Mutations in a minibinder against a TACK group aspartyl protease

The target, an aspartyl protease from the TACK group: MGHVRVKTVFYNAVDYVRWVSGELPETSVRRVKADSLVDTGATYPALPRDIIGKLGLVFLREVEGEVAGGRAKLTLYGLAIVQIEDRIAECPVIGRPEGTTPIVGVVVLEQMGFRVDPVTGRLVKGLPLML

The starting minibinder: NKYKGKSRPLTPEEEAPARQEESIFYAGARFFRKIAATATPGQKEDLRKNLAGLEEIARVMVKNYPQKVDFHERADAILAEFRKKL

All structures and effects on binding described here were predicted by computation, not measured.

1. The first variant combined S23T and I57A. Binder Ser23, in helix 1, had hydrogen-bonded to target Glu90, while Ile57, in helix 2, had rested against target Val14 and Val17. The result was a large predicted loss, so the starting design remained the running best. No reliable bound arrangement emerged. Shortening isoleucine to alanine plausibly left the nonpolar valines poorly covered, although the threonine could also have contributed.

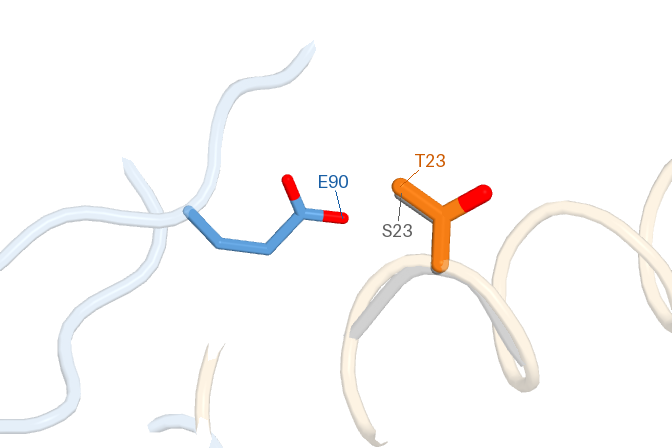
S23T near target Glu90, with the variant overlaid on the earlier design's pose, the old side chain in gray, the new one in orange and the target in blue. In every panel, a dashed line is a polar contact in that particular model; a bond that most other predictions lack is treated as absent in the text.

2. D46L replaced a helix 2 aspartate that lay against target Phe59. Predicted binding was much weaker, and the mutation was dropped. The binder could not be placed on the target with confidence. Leucine would ordinarily seem a suitable neighbor for an aromatic ring, and the contacts did not explain this result.

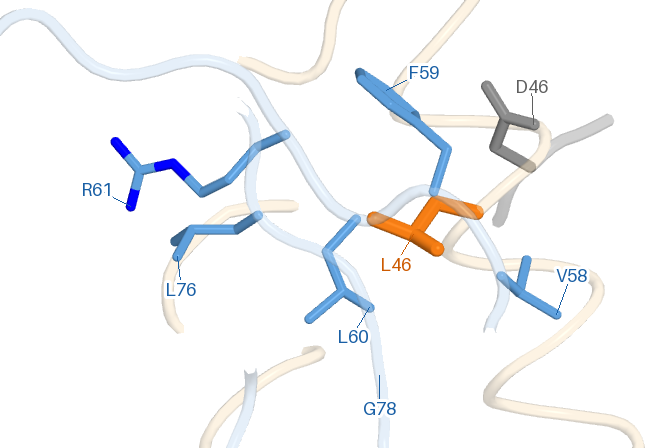
D46L overlaid on the earlier design's pose, near target Val58, Phe59, Leu60 and Arg61.

3. I24N and T38Y both altered helix 1. Binder Ile24 had nestled among target Tyr16, Val17, Ile81 and Glu90, whereas Thr38 had only grazed target Arg61. The pair was computed to be highly unfavorable and was discarded. The pose became uncertain. Burying a polar amide among mostly nonpolar groups was a likely cost, but the bulky tyrosine was not tested separately.

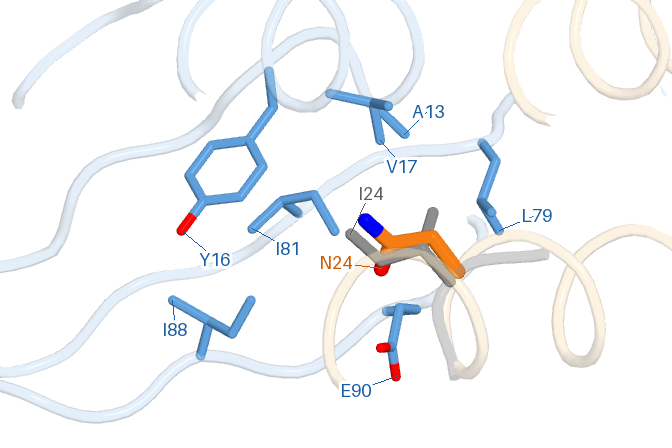
I24N overlaid on the earlier design's pose, among target Tyr16, Val17, Ile81 and Glu90.

4. D46E lengthened the binder side chain beside target Phe59, and E56K reversed a charge in helix 2. Binder Glu56 had touched target Val14 and formed a salt bridge with target Arg18, close to the target's acidic Glu23. A large predicted loss left the running best as it was. There was no dependable complex to inspect. Repulsion between the lysine and target Arg18 was one possible cause, and the change at position 46 another.

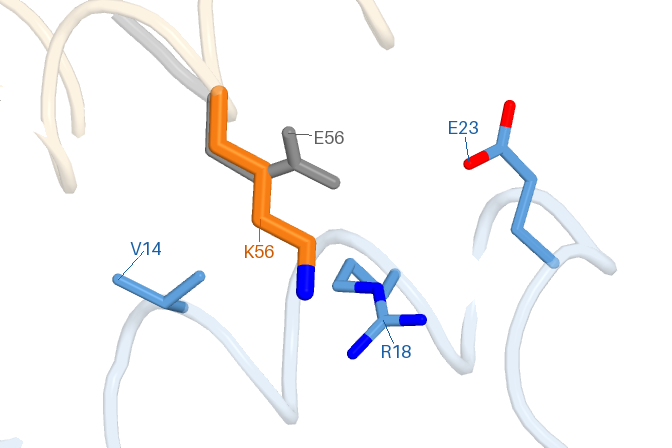
E56K overlaid on the earlier design's pose, with target Val14, Arg18 and Glu23.

5. G28V was paired with N64Y. Binder Gly28, in helix 1, had made faint contact with target Leu79, and Asn64, in helix 2, had leaned on target Ser21. Predicted binding was far weaker, and neither mutation was kept. The model settled on no trustworthy pose. Glycine often occupies spaces too tight for a branched side chain, so crowding by valine was plausible, though the tyrosine could not be ruled out.

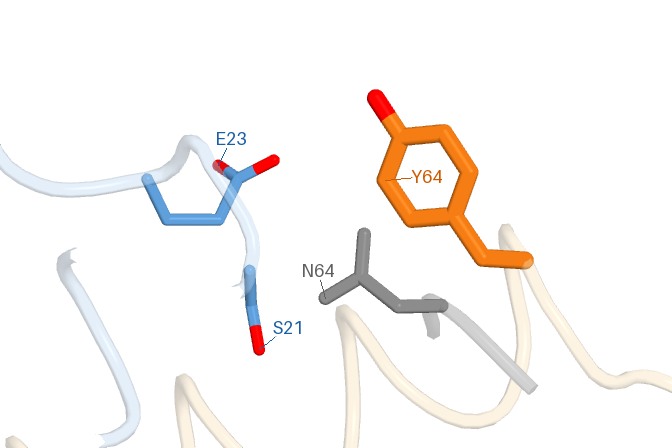
N64Y beside target Ser21 and Glu23.

6. G53N added a side chain in helix 2, where glycine had scarcely reached target Val14. This gave a predicted gain, and the variant became the running best. Binder Asn53 now sat against that valine, while farther along the helix Lys63 packed against target Glu23 and Asn64 hydrogen-bonded to it. The lone mutation probably helped by filling a gap, and replacing a flexible glycine may also have steadied the helix.

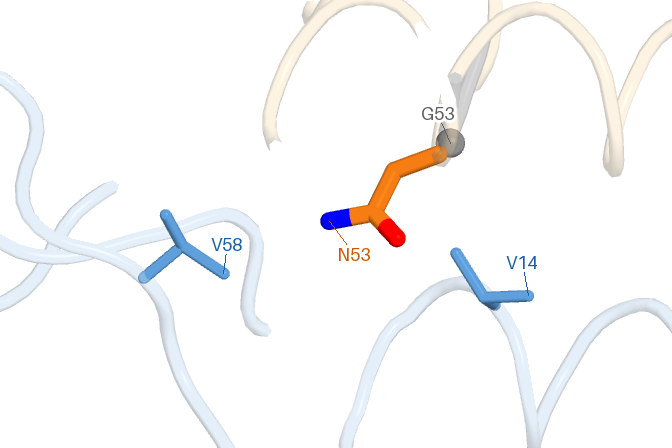
G53N with target Val14 and Val58.

7. A27F enlarged a helix 1 alanine that touched target Glu90, and E56D shortened the glutamate that met target Val14 and Arg18. Together they were computed to be strongly unfavorable and were set aside. Binder Phe27 reached target Leu79, Glu90, Cys91 and Pro92, but Asp56 lost the salt bridge and hardly met target Val14. Hydrogen bonds from binder Glu21 to target Ser21 and from binder Asn64 to target Glu23 also disappeared. The new ring may have gained local contact while the wider fit suffered, with either mutation potentially responsible.

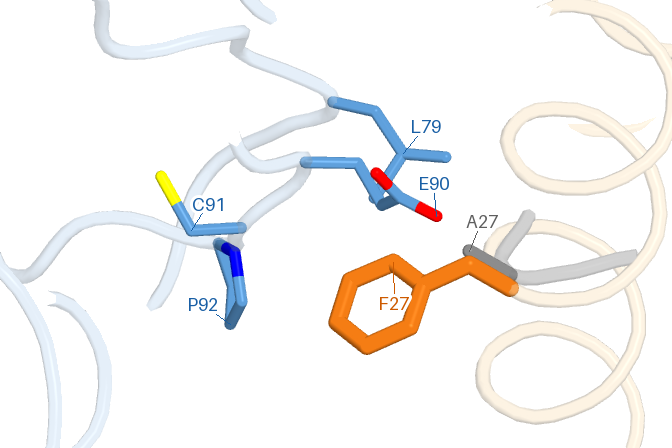
A27F with target Leu79, Glu90, Cys91 and Pro92.

8. S23R and F31E put charges into helix 1. Binder Ser23 had hydrogen-bonded to target Glu90, and Phe31 had contacted target Tyr44, Leu79 and Pro92. Predicted binding was much stronger, and both mutations entered the running best. Binder Glu31 lay against target Leu60 and Pro92 and formed a salt bridge with target Arg61. Binder Arg23 only brushed target Glu90, which gained a hydrogen bond from binder Gln20. The new charge pair was the most evident explanation, although no variant isolated it.

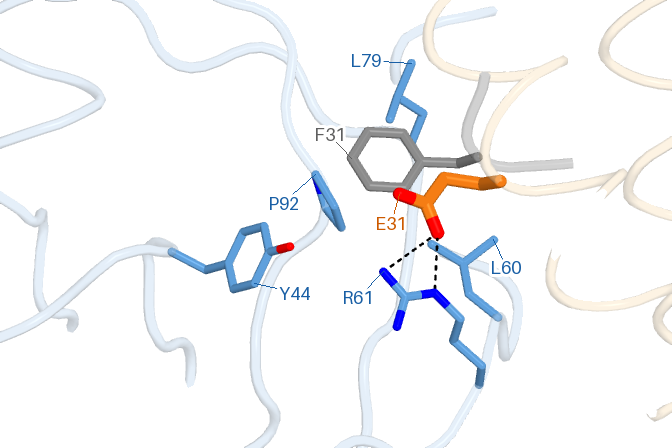
F31E among target Tyr44, Leu60, Arg61, Leu79 and Pro92.

9. E31V came with R59H. Binder Glu31 had paired with target Arg61, while binder Arg59, in helix 2, had bridged to target Glu23 near the target's positive Arg18. The variant brought a large predicted loss and was not retained. Its placement on the target was unreliable. Valine is uncharged and histidine mostly so at neutral pH, so losing charge pairing on each helix was a reasonable explanation.

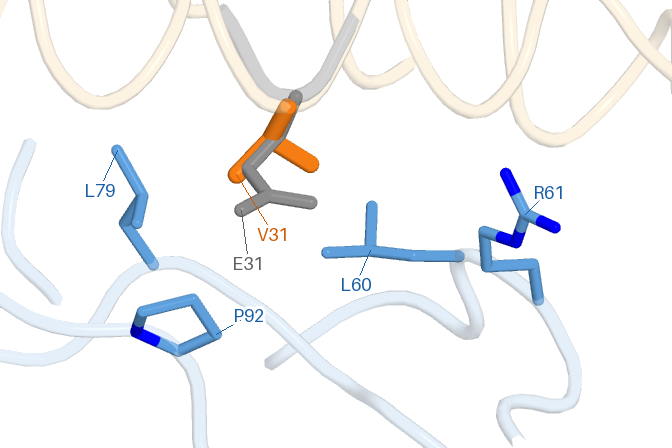
E31V with target Leu60, Arg61, Leu79 and Pro92.

10. P17K and E21N changed the early part of helix 1. Binder Pro17 had made no consistent target contact, and Glu21 in the running best had touched target Val17. The combination was computed to be favorable and became the running best. Binder Asn21 kept that contact and hydrogen-bonded to target Ser21, Lys17 skimmed target Val20, and binder Asn64 regained its hydrogen bond to target Glu23. A shorter, neutral amide may have suited this partly nonpolar spot, and removing proline may have helped the helix.

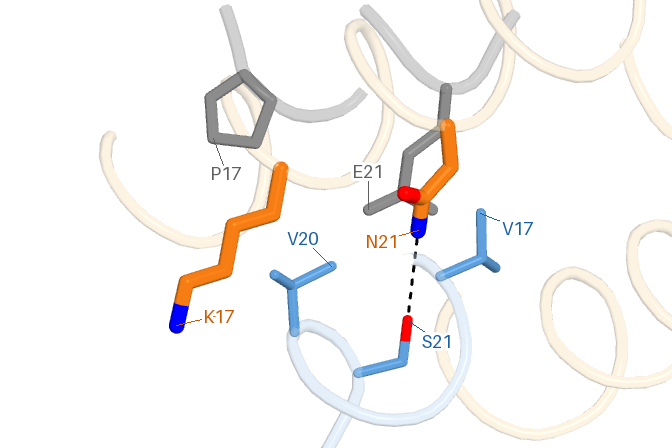
E21N and P17K with target Val17, Val20 and Ser21.

11. Q20R was tried with N53D. Binder Gln20, in helix 1, had contacted target Tyr16 and Ile88 and hydrogen-bonded to the tyrosine, while Asn53 had covered target Val14. Predicted binding was about the same, so the running best stood. Binder Arg20 retained only target Ile88, and Asp53 still met the valine. Aspartate resembles asparagine in shape, which suggested that occupying position 53 mattered more than keeping it neutral.

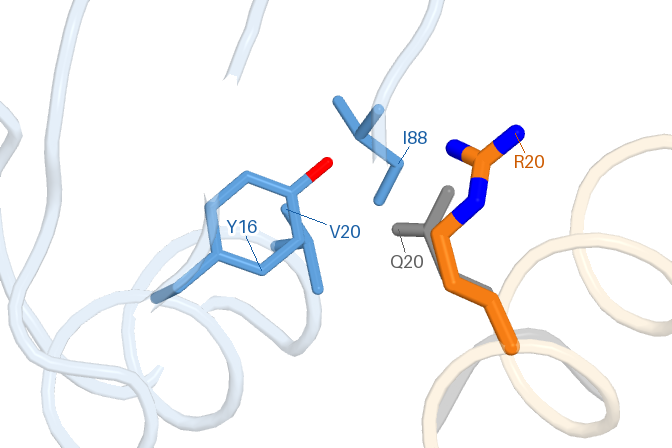
Q20R with target Tyr16, Val20 and Ile88.

12. R23N replaced the binder arginine at the fringe of target Glu90, and N64L replaced the asparagine that touched target Ser21 and hydrogen-bonded to target Glu23. The predicted loss was large, and both were dropped. Binder Asn23 stayed peripheral, while Leu64 lay against target Val20 and Ser21. That serine lost its hydrogen bonds from binder Asn21 and Tyr65. Leucine may have disturbed this polar cluster, though its effect could not be separated from that of R23N.

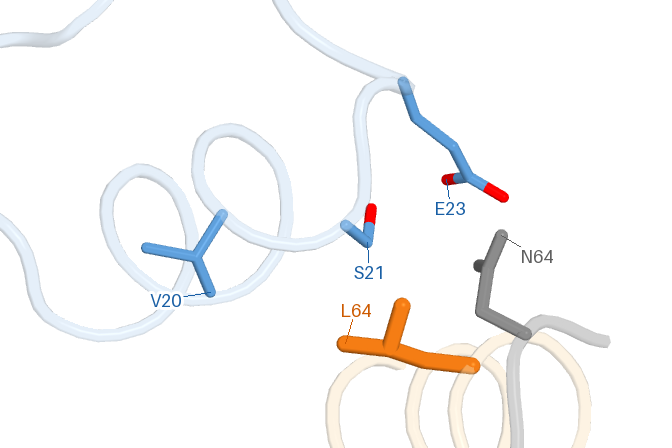
N64L with target Val20, Ser21 and Glu23.

13. D46F and N64F introduced aromatic rings into helix 2, where Asp46 had met target Phe59 and Asn64 had met target Ser21 and Glu23. The pair was computed to be roughly neutral and was not adopted. Binder Phe46 stayed against target Phe59, and Phe64 spread along target Ser21, Gly22 and Glu23. The hydrogen bond from position 64 therefore seemed dispensable, and hydrophobicity alone could not explain the earlier losses with leucine at either position.

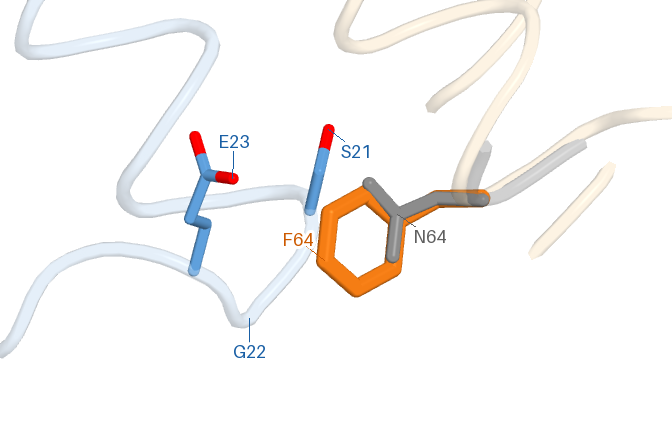
N64F alongside target Ser21, Gly22 and Glu23.

14. N53W put a much larger side chain in place of the binder asparagine on target Val14. Predicted binding hardly changed, and Asn53 stayed in the running best. The tryptophan reached target Leu79 as well as Val14, but binder Ala27, Gln43 and Lys49 lost contact with target Glu90, Phe59 and Val58, respectively. Its added surface may have been offset by looser packing elsewhere.

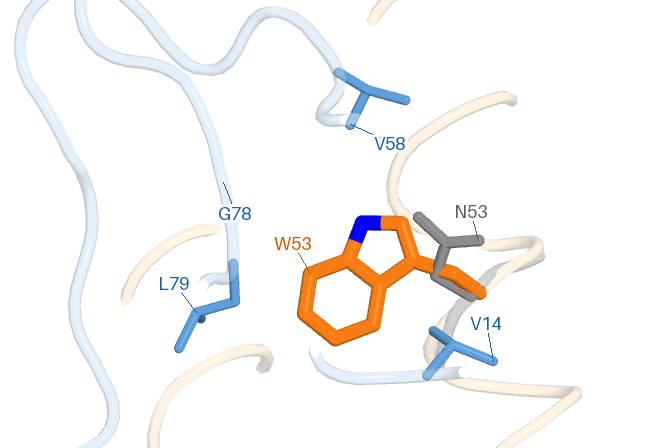
N53W among target Val14, Val58, Gly78 and Leu79.

15. Y65F and Q67N altered the loop after helix 2. Binder Tyr65 had touched and hydrogen-bonded to target Ser21, whereas Gln67 had no regular target partner. There was no clear predicted gain or loss, and neither mutation was carried forward. Binder Phe65 kept the packing without the hydrogen bond, and Asn67 remained unengaged. The tyrosine hydroxyl apparently contributed little, perhaps because water could satisfy the serine instead.

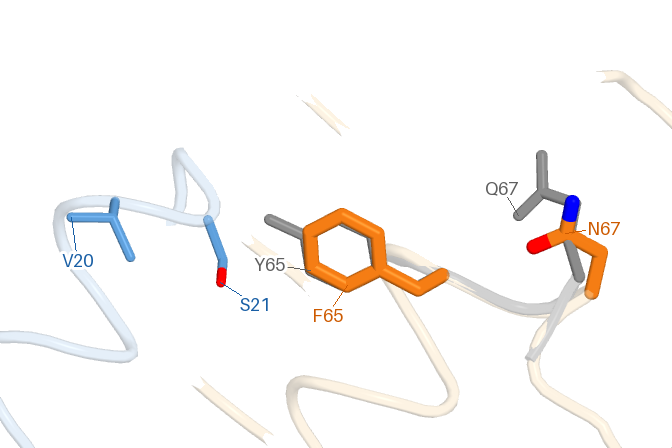
Y65F and Q67N with target Val20 and Ser21.

16. K6A, at a binder loop position with no lasting target contact, accompanied Q20R, at the glutamine beside target Tyr16 and Ile88. Computed binding was essentially level, leaving the running best in place. This time binder Arg20 preserved the packing and the hydrogen bond to the tyrosine. Binder Arg23 formed a salt bridge with target Glu90 as Ala27 lost touch with it. Arginine thus appeared an acceptable substitute at position 20, with no evident advantage.

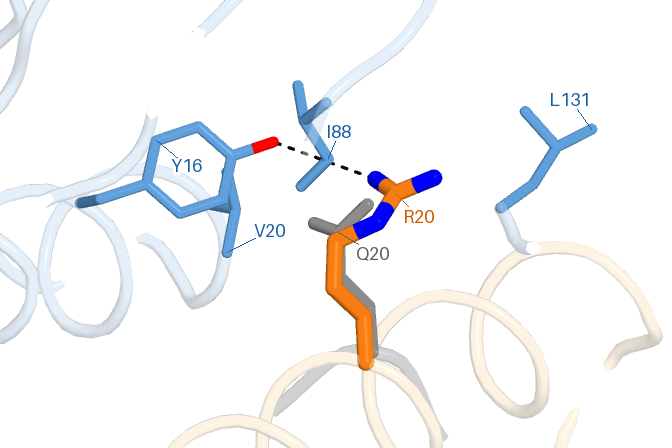
Q20R with target Tyr16, Val20, Ile88 and Leu131.

17. A27Y enlarged the binder alanine next to target Glu90, while Y65S shrank the tyrosine bonded to target Ser21. Predicted binding was similar, and the variant was not kept. Binder Tyr27 contacted target Leu79, Glu90, Cys91 and Pro92 and hydrogen-bonded to the cysteine's backbone, whereas Ser65 made no stable contact. A gain at one site may have balanced a loss at the other. Position 27 evidently had room for a ring, so bulk alone was unlikely to explain variant 7.

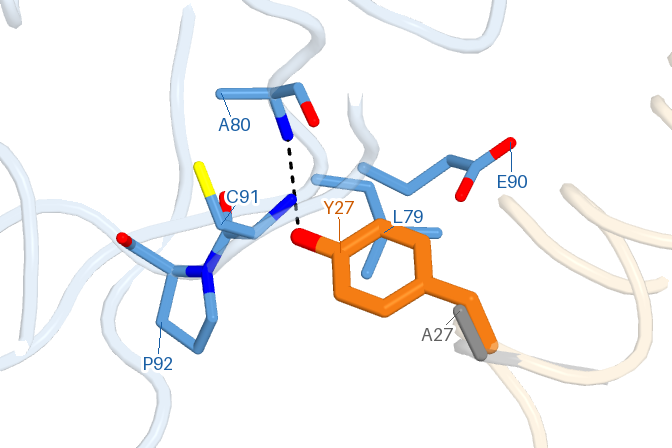
A27Y with target Leu79, Glu90, Cys91 and Pro92.

18. R23K was combined with E56T. Binder Arg23 had lightly touched target Glu90, and Glu56 had contacted target Val14 and paired with target Arg18. The computed effect was negligible, and the running best was unchanged. Binder Lys23 remained marginal, Thr56 kept the valine contact without the salt bridge, and Gln20 gained a hydrogen bond to target Glu90. Covering target Val14, which aspartate had scarcely done in variant 7, may have mattered more at position 56 than a negative charge.

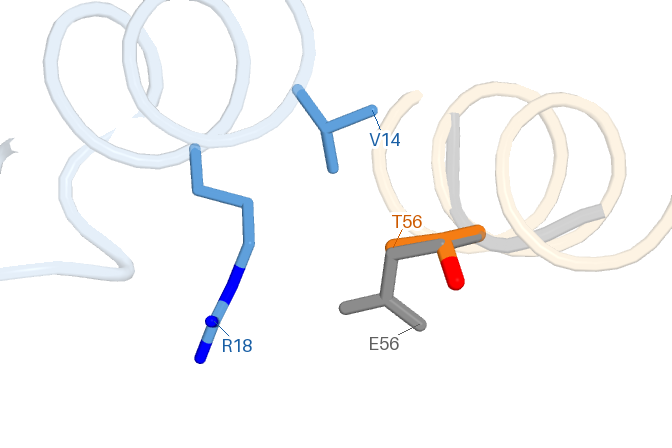
E56T with target Val14 and Arg18.

The best design overall was variant 10, carrying P17K, E21N, S23R, F31E and G53N. Its interface was modelled with confidence, and its predicted binding was much stronger than that of the starting design.

Its sequence: NKYKGKSRPLTPEEEAKARQNERIFYAGAREFRKIAATATPGQKEDLRKNLANLEEIARVMVKNYPQKVDFHERADAILAEFRKKL

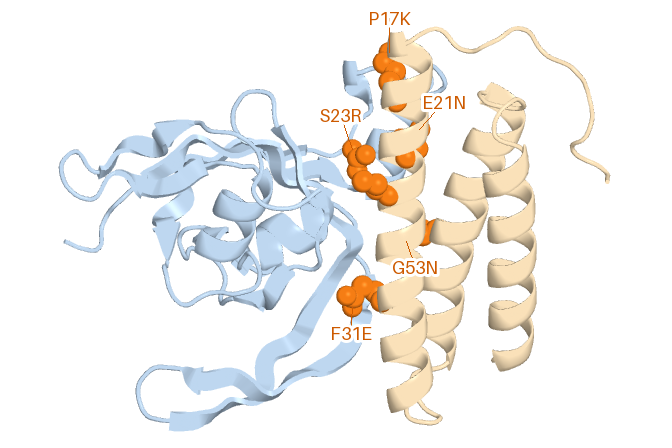
The whole final complex, with the target in pale blue, the binder in pale orange and side chains that differ from the start as orange spheres.

For this target, the predictions favored a nonpolar center, with binder Ile24, Ile57 and Val60 covering the patch formed by target Val14, Val17 and Ile81. They also favored a side chain over glycine at binder position 53, where asparagine, aspartate and tryptophan fared similarly. Around that center, the preferred design matched charges and hydrogen-bonding groups: binder Glu31 with target Arg61, binder Arg59 and Lys63 with target Glu23, binder Asn21 with target Ser21, and binder Asn50 with the backbone of target Phe59. Binder positions 20 and 65 tolerated alternatives, and position 56 accepted glutamate or threonine against target Val14.

The predictions argued most directly against leucine at binder position 46. Paired mutations gave less certain warnings against making position 24 polar, shrinking 57, enlarging Gly28, removing the charges at 31 and 59, placing lysine or aspartate at 56, or placing leucine or tyrosine at 64. Added aromatic rings sometimes reached more of the target, but no variant that introduced one gave a predicted gain.